# Fitting an antibody Fv to a bacterial DUF4019 protein

The binder covered a surface made mostly of strands on a bacterial DUF4019 domain-containing protein, where charged side chains lay beside hydrophobic ones. No design here was made or tested in a laboratory; both structures and binding effects were computed.

Target sequence: MTPAESRSYALDMFQQNPELYSEAHRRAILDGKVELGMAPFAARLAGGAFQYRVVADPAVWPEHSDPLKVMWRQSVQPDASEITMVFRNATQFGGAVPVTFRVDFERGAAWRIAVLNQ

Starting Fv: VH: QVQLVQSGAEVKKPGASVKVSCKASGYTNNKSVLHWVRQAPGQGLEWMGRILQDGPLIKYAPRLQDRVTMTRDTSTSTVYMELSSLRSEDTAVYYCARHTEIYYDSIDVWGQGTTVTVSS VL: DVVMTQSPLSLPVTLGQPASISCKSSQSLDDDFNEYLFNWFQQRPGQSPRRLIYKVSTRESGVPDRFSGSGSGTDFTLKISRVEAEDVGVYYCMQANPRSDTFGQGTRLEIK

The two are predicted to dock like this:
């Protein structure tokens, strides 16, 4: 997806659910950056997400629940589900070479970003 | 260079509360994750919790969650940890610590520590 | 909860000799991403801890090359090739998985 296509897609998502994205988070997303505090699908809009691990809150979700549904729910009604997304992009840290990194989420909010040694 | 400067030593009686401050000199943004870690005399490090700027995202160690409160004042770049219902076992050095500002991946900067002594 | 167990807890060493500290986790720190958020900290007498090594084997800026880290899975090691007087202190391992940060109980390094 080109930068122009990614920007257009993000703007469309902001239009569809304006209440889910703060002005600061919209600016970060358009710069291709995940920031602490973002919900999983807001972070996904920054671009380059390709893998995830979801530990669904058993008080809310039955066994074998769809990980994408669990992640989407965090945008509207966060629970105790634990989510990790893995990204590869060149925009997060501003270098010339794409970097692979993980983002950890709790209660619908990113709290850690870590570069992976792969 | 970011430094974390903590408030001075405290002496308290059992049952009182203590509030320790941690101020970032050279504060650069409000998106940091700050941790509190304590160390009883002759003992190892015990994680107490962490706080994210400007949000509901605070996590307390389960053993302490009924007695610890963490808050932040972004206008002064200061984080506070308050521990209530103090016991002699709470005698420790209390450290604040910060994630790496660029990568947000792990603790790399520690405050100088605040000694809290709880005695009759 | 991941329990981190260090050995030895007390490590008397003659100046100039090597030292080795083991840290074992109660469960594998491998994940699907081949990332070990595993660190070593040094706490000199009367000082705050400082990070020595992160991501298992990467030395922090300013840490002498006589310090090295290694390991995978459940078994991790910090080595000091030649102990100097300034190395006296307590060494902690730490893991930082998504659920919690946990420290080992510490290894006190002393000069005999």
């Amino acid at each position: 997806m080109t930068p122009a296509e990614s920007r257009s897609y993000a703007l469309d998502m902001f239009q569809q659910n304006p209440e889910l994205y703060s002005e600061a988070h919209r600016r970060a997303i358009l710069d291709g950056k995940v920031e602490l505090g973002m919900a999983p699908f807001a972070a996904r809009l920054a671009g380059g997400a390709f893998q995830y691990r979801v530990v669904a809150d058993p008080a809310v979700w039955p066994e074998h629940s769809d990980p994408l549904k669990v992640m989407w729910r965090q945008s509207v009604q966060p629970d105790a589900s634990e989510i990790t997304m893995v990204f590869r992009n060149a925009t997060q840290f501003g270098g010339a070479v794409p970097v692979t990194f993980r983002v950890d989420f709790e209660r619908g909010a990113a709290w850690r970003i870590a570069v992976l040694n792969q | 260079q970011v430094q974390l400067v903590q408030s001075g030593a405290e002496v308290k009686k059992p049952g009182a509360s203590v509030k320790v401050s941690c101020k970032a000199s050279g504060y650069t943004n409000n998106k940091s994750v700050l941790h509190w870690v304590r160390q009883a005399p002759g003992q190892g490090l015990e994680w107490m919790g962490r706080i994210l700027q400007d949000g509901p995202l605070i996590k307390y160690a389960p053993r302490l969650q009924d007695r610890v409160t963490m808050t932040r004042d972004t206008s002064t770049s200061t984080v506070y940890m308050e521990l209530s219902s103090l016991r002699s076992e709470d005698t420790a050095v209390y450290y604040c610590a910060r994630h790496t500002e660029i990568y947000y991946d792990s603790i790399d900067v520690w405050g100088q520590g605040t000694t809290v002594t709880v005695s009759s | 909860d991941v329990v981190m167990t260090q050995s030895p807890l007390s490590l008397p060493v003659t100046l100039g000799q090597p030292a080795s500290i083991s840290c074992k986790s109660s469960q594998s720190l491998d994940d699907d991403f081949n990332e070990y958020l595993f660190n070593w900290f040094q706490q000199r007498p009367g000082q705050s801890p400082r990070r020595l090594i992160y991501k298992v084997s990467t030395r922090e800026s300013g840490v002498p090359d006589r310090f090295s880290g290694s390991g995978s899975g459940t078994d991790f090691t910090l080595k000091i090739s030649r102990v100097e007087a300034e190395d006296v202190g307590v060494y902690y391992c730490m893991q930082a998985n998504p659920r919690s940060d946990t420290f080992g109980q510490g290894t006190r390094l002393e000069i005999k």

Binder residues are labelled HC (heavy chain) or LC (light chain), and unlabelled residues belong to the target. Numbering runs sequentially along each chain and follows no antibody scheme.

At the start, the HC loops covered Leu36, Phe93, Trp111 and Ile113 through Val115, and formed salt bridges with Glu35 and Glu106. The first LC loop faced Arg53 and Arg102, while the third reached Glu82 and Arg112. This design was the first lead.

## HC I102Y + HC Y104P

In this mutant, predicted binding was far weaker than in the starting design. HC Tyr104 had rested against Leu36 and Ile113 and shared a backbone hydrogen bond with the latter, while HC Ile102 only grazed Phe93. Proline restricts the backbone and lacks an amide hydrogen, so the loop may have been disturbed. However, the mutant could not be placed reliably on the target, and neither swap could be singled out.

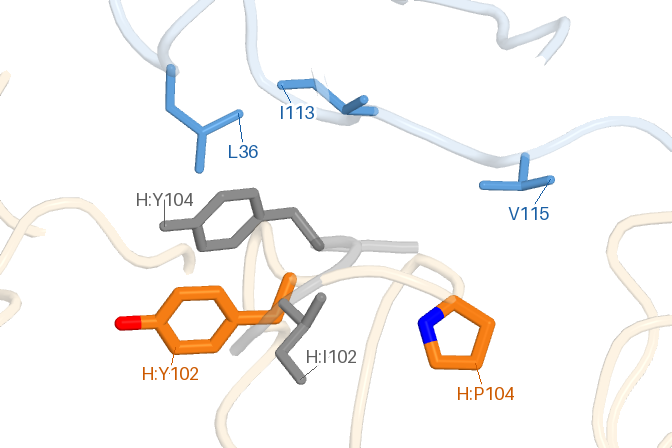
HC I102Y + HC Y104P, with old side chains in gray, new ones in orange, and target Leu36, Ile113 and Val115 in blue. The close-ups each come from a single predicted structure, whose polar contacts are dashed; the text follows the consensus of the predictions, so the two can differ.

## LC D31T + LC R99S

These swaps made predicted binding weaker. LC Asp31 had formed a salt bridge with Arg102, and LC Arg99 with Glu82. Their small, neutral replacements hardly reached those partners. LC Glu35 took up a bridge to Arg102, apparently without making up the loss.

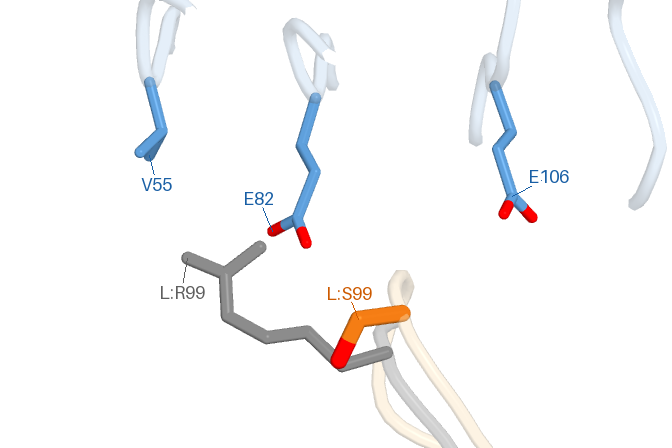
LC R99S beside target Val55, Glu82 and Glu106.

## LC N34G + LC L37F

Introducing this pair brought an improvement in predicted binding. LC Leu37 had only brushed Arg102, Arg112 and Ala114, whereas phenylalanine settled against them. An aromatic ring can lie along arginine side chains, so better filling of this patch was a plausible cause. LC position 34 made no lasting contact before or after, though glycine may have helped the loop adjust. This mutant became the current lead.

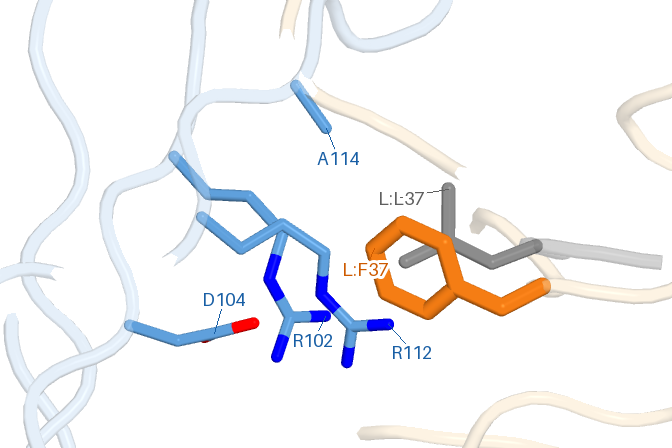
LC L37F among target Arg102, Asp104, Arg112 and Ala114.

## LC E35G + LC A96S

The prediction for this mutant was that binding went up. Glycine at LC 35 gave up a hydrogen bond to the Asn117 backbone and most of the contact with Leu116. LC Ser96 kept the backbone hydrogen bond that alanine had made to Arg112.

The gains appeared nearby: LC Gly34 bonded to Arg102 through its backbone, LC Phe33 reached Tyr52, and LC Asp31 took over the Arg53 salt bridge from LC Asp32. Added flexibility may have let the loop seat itself better. Both swaps entered the current lead.

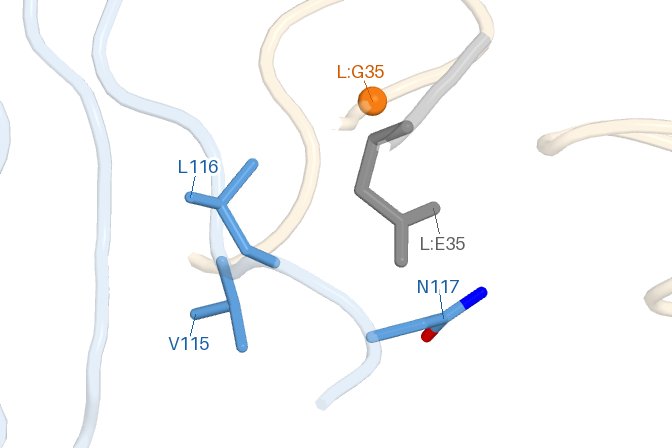
LC E35G near target Val115, Leu116 and Asn117.

## LC F37Y + LC S96W

As far as modelled binding went, this pair was severely detrimental. LC Tyr37 gained hydrogen bonds to Arg102 and Asp104 but left Ala114, and LC Trp96 leaned on Trp111 and Arg112. Meanwhile, the links from LC Asp31 to Arg53, LC Gly34 to Arg102 and HC Leu57 to Arg107 disappeared. The extra bulk may have bought local contacts at the expense of the wider fit.

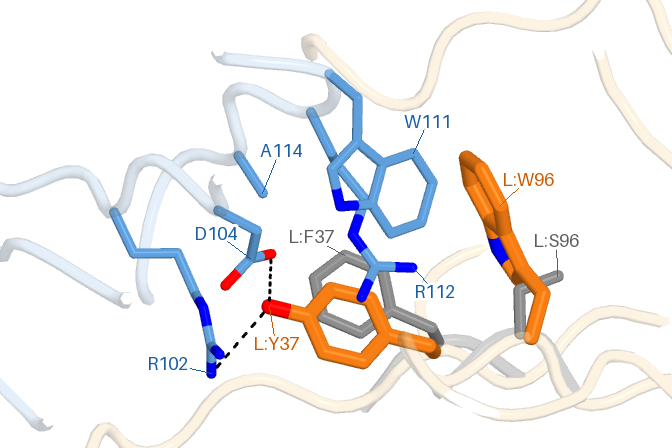
LC F37Y + LC S96W with target Arg102, Asp104, Trp111, Arg112 and Ala114.

## LC D31G + LC S96Y

Computed affinity following these swaps turned out much lower. Glycine at LC 31 lost the salt bridges to Arg53 and Arg102, although LC Asp32 picked up Arg53. LC Tyr96 merely kept the backbone bond to Arg112. As in the mutant with LC Trp96, LC Gly34 let go of Arg102 and HC Leu57 of Arg107, suggesting that a large ring here displaced the binder.

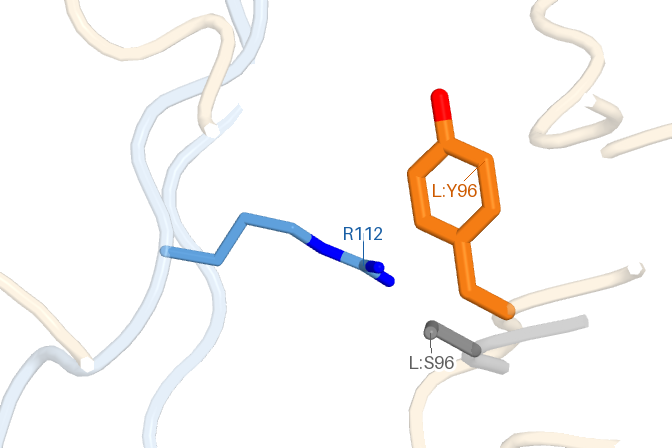
LC S96Y beside target Arg112.

## HC R50M + LC G34E

In this variant, the predicted hold on the target was weaker than in the current lead. Methionine at HC 50 preserved the contact with Trp111 but could not replace arginine's salt bridge to Glu106. Glutamate at LC 34 lost the backbone bond to Arg102, perhaps because that bond needed a conformation easier for glycine. LC Phe33 also slipped off Tyr52. Either swap could have caused the decline.

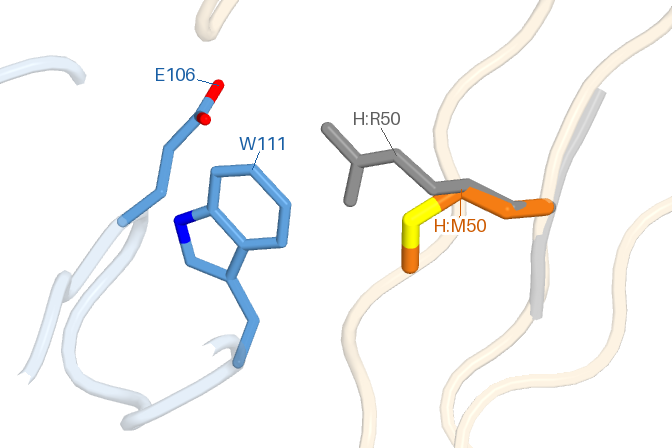
HC R50M with target Glu106 and Trp111.

## LC F33L + LC R99F

This pair made predicted binding little different. Leucine at LC 33 lost Tyr52 but still covered Gln51, Arg53, Thr84 and Val86. Phenylalanine at LC 99 gave up the salt bridge to Glu82 while lying against Glu82 and Glu106. The effects may have been small or may have cancelled, and the current lead stayed.

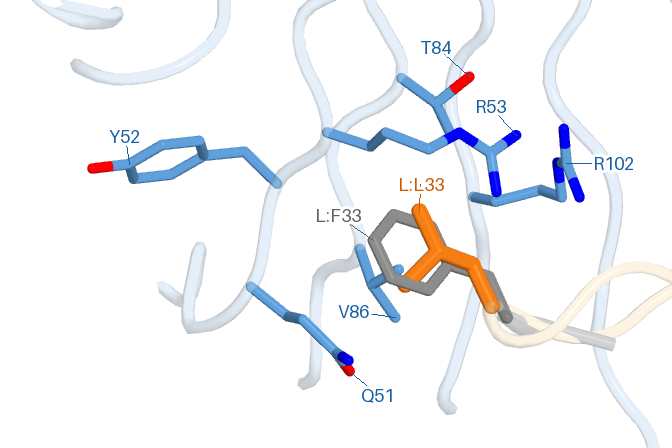
LC F33L with target Gln51, Tyr52, Arg53, Thr84 and Val86.

## HC Y103T + HC D105N

Introducing these swaps gave a decline in computed binding. Threonine at HC 103 lost the tyrosine's contacts with Phe93 and Val115. Asparagine at HC 105 remained against Arg112, but without a negative charge to complement it. New contacts from HC His99 to the Trp111 backbone and from HC Glu101 to Ile113 apparently did not compensate.

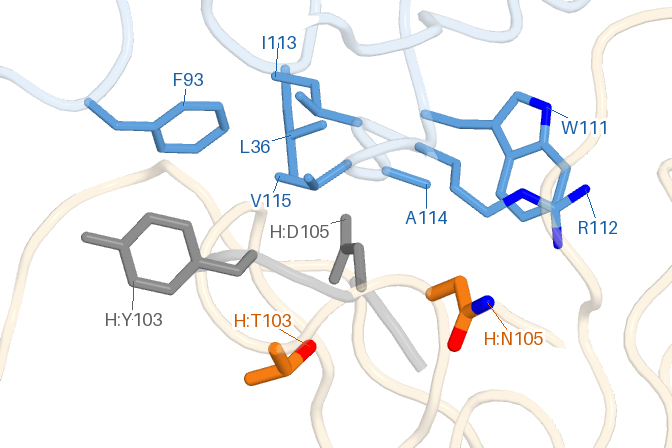
HC Y103T + HC D105N with target Phe93, Trp111, Arg112, Ile113 and Val115.

## LC F33Q + LC F37E

For this mutant, predicted binding was sharply down. LC Phe33 had covered the patch around Thr84 and Val86, and LC Phe37 the one around Arg112 and Ala114. No trustworthy bound arrangement emerged, so the new contacts were unknown. Making both positions polar probably removed too much hydrophobic packing, even with arginines nearby to attract the glutamate.

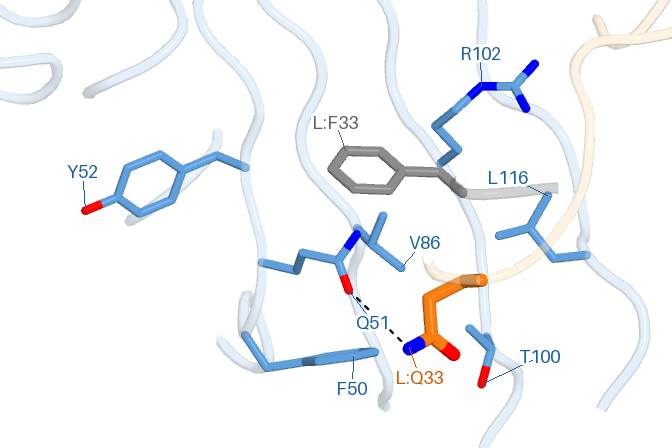
LC F33Q near target Gln51, Tyr52, Val86 and Arg102.

## HC R50V + LC D31Y

For predicted binding to the target, these swaps were highly detrimental. Valine at HC 50 held neither Glu106 nor Trp111, the latter of which methionine had retained. Tyrosine at LC 31 lost the bridges to Arg53 and Arg102, and the LC Gly34 bond to Arg102 went too. Removing charge pairs from both chains likely outweighed LC Asp32's renewed bridge to Arg53.

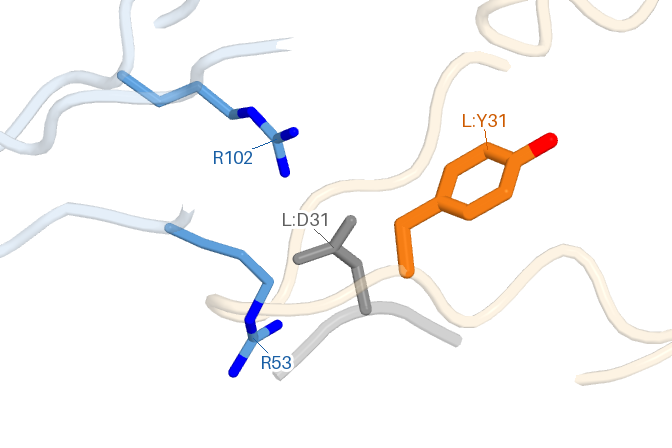
LC D31Y beside target Arg53 and Arg102.

## HC Y103T + LC F33L

Predicted affinity following this combination turned out higher. HC Thr103 only skimmed the Phe93 and Val115 surface that tyrosine had covered. LC Leu33 again kept its predecessor's contacts except Tyr52, and LC Asp32 gained a salt bridge to Arg53 alongside that of LC Asp31.

That bridge may have helped, but the contacts did not fully explain the gain. Each swap had appeared earlier with another partner and brought no improvement, showing how little a pair's result can say about either member. Both entered the current lead.

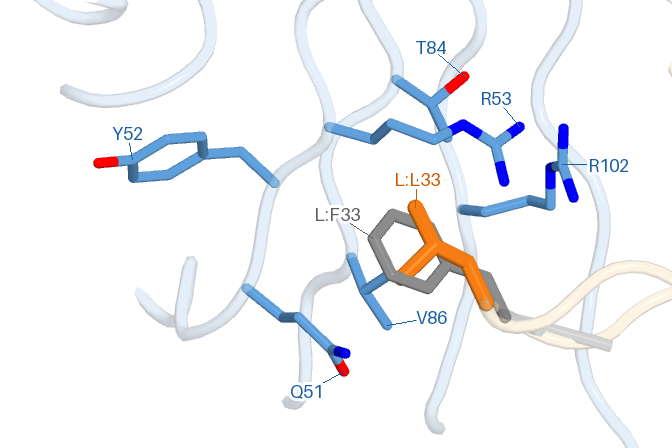
LC F33L among target Gln51, Tyr52, Arg53, Thr84, Val86 and Arg102.

## HC D54V + LC R99H

In this mutant, modelled binding was about as strong as in the current lead, which was retained. HC position 54 had no stable contact in either form. Histidine at LC 99 replaced the salt bridge to Glu82 with a hydrogen bond. Together with the earlier phenylalanine, this suggested that a positive charge was optional there.

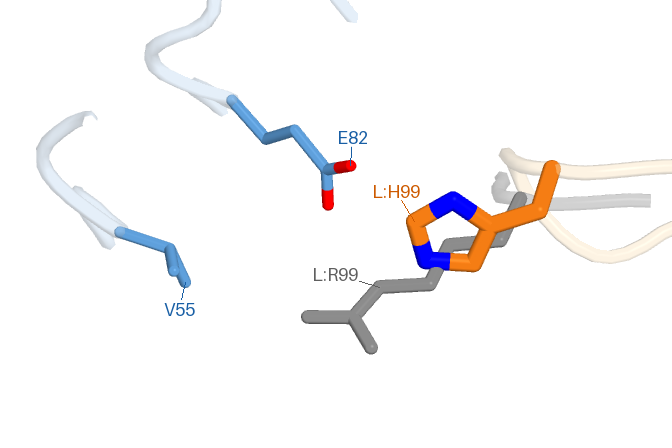
LC R99H near target Val55 and Glu82.

## HC I58A + LC E60A

These swaps made no appreciable difference to predicted binding, and neither was kept. Neither position engaged the target before or after. Elsewhere, HC Thr103 gained a backbone hydrogen bond with Val115, while HC Leu57 and HC His99 drew away from Trp111. Such indirect changes seemed to balance out.

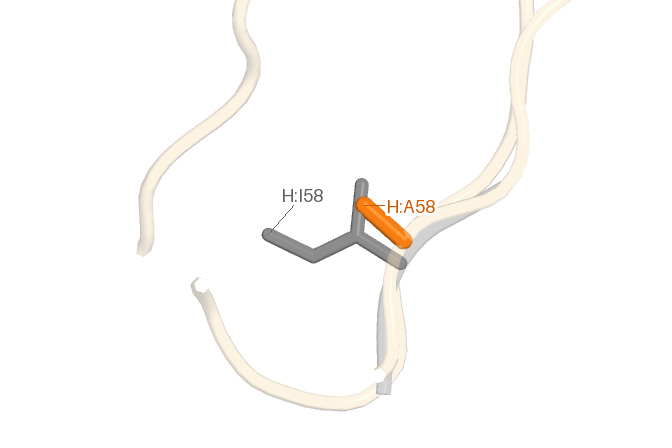
HC I58A, with no target residue close enough to be drawn.

## HC Y104P + LC V56I

Introducing this pair produced essentially no shift in computed binding, and the current lead stood. Proline at HC 104 abandoned Leu36 and Ile113, while LC position 56 stayed out of steady contact. The HC loop appeared to compensate, with HC Glu101 bonding backbone to backbone with Val115 and HC Ile102 meeting Phe93. Proline was therefore tolerable here, and its earlier failure may have depended on HC I102Y or on the starting background.

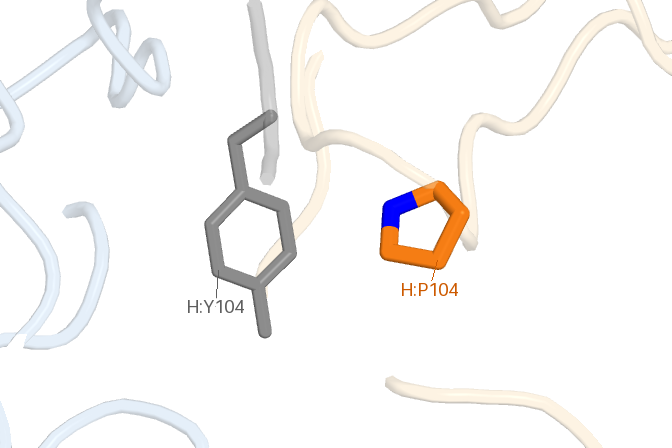
HC Y104P, with the old binder laid onto the new pose and no target residue near enough to be drawn.

## LC F37D + LC N97D

The prediction for these swaps was that binding fell steeply. Aspartate at LC 37 formed a salt bridge with Arg112 but surrendered the ring's broad contact with Arg102, Arg112 and Ala114. LC position 97 remained at the fringe of the interface. A complementary charge seemed a poor substitute for the ring, although the second swap may have contributed.

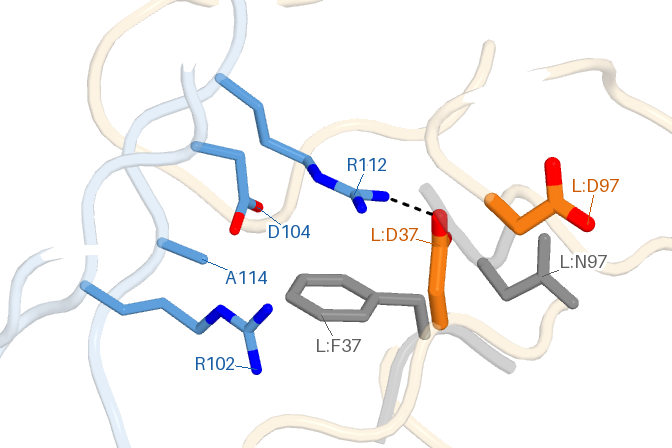
LC F37D + LC N97D with target Arg102, Asp104, Arg112 and Ala114.

## HC Y103T + LC F33L + LC N34G + LC E35G + LC L37F + LC A96S

The best design overall carried these six swaps. It was predicted to bind far better than the start, and its interface was modelled with confidence.

Final Fv: VH: QVQLVQSGAEVKKPGASVKVSCKASGYTNNKSVLHWVRQAPGQGLEWMGRILQDGPLIKYAPRLQDRVTMTRDTSTSTVYMELSSLRSEDTAVYYCARHTEITYDSIDVWGQGTTVTVSS VL: DVVMTQSPLSLPVTLGQPASISCKSSQSLDDDLGGYFFNWFQQRPGQSPRRLIYKVSTRESGVPDRFSGSGSGTDFTLKISRVEAEDVGVYYCMQSNPRSDTFGQGTRLEIK

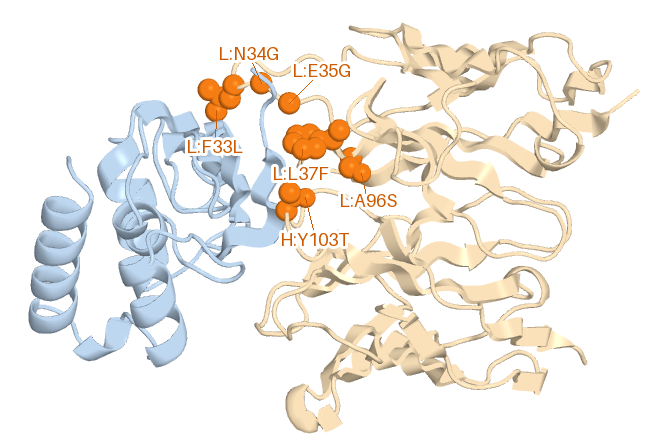
The whole final complex, with the target in pale blue, the binder in pale orange and the side chains that differ from the start as orange spheres.

## What this target wanted from a binder

Because swaps came in pairs, preferences at single positions remained inferences. The predictions favored a first LC loop that combined charge, flexibility and packing. LC Asp31 and LC Asp32 met the basic patch of Arg53 and Arg102, with glycines at LC 34 and LC 35. Leucine or phenylalanine at LC 33 covered Thr84 and Val86, and LC Phe37 lay against Arg102, Arg112 and Ala114. Nearby, a small residue at LC 96 offered its backbone to Arg112.

They also favored HC Arg50, which reached both Glu106 and Trp111. HC Lys31, HC Leu52, HC Leu57, HC Lys59 and LC Lys55 supported the interface but were never varied. LC 99, HC 103 and HC 104 accepted quite different side chains in some combinations.

The changes to avoid, according to the predictions, were removing the charge at LC 31 or HC 50, placing a large ring at LC 96, and trading LC Phe37 for an acidic residue.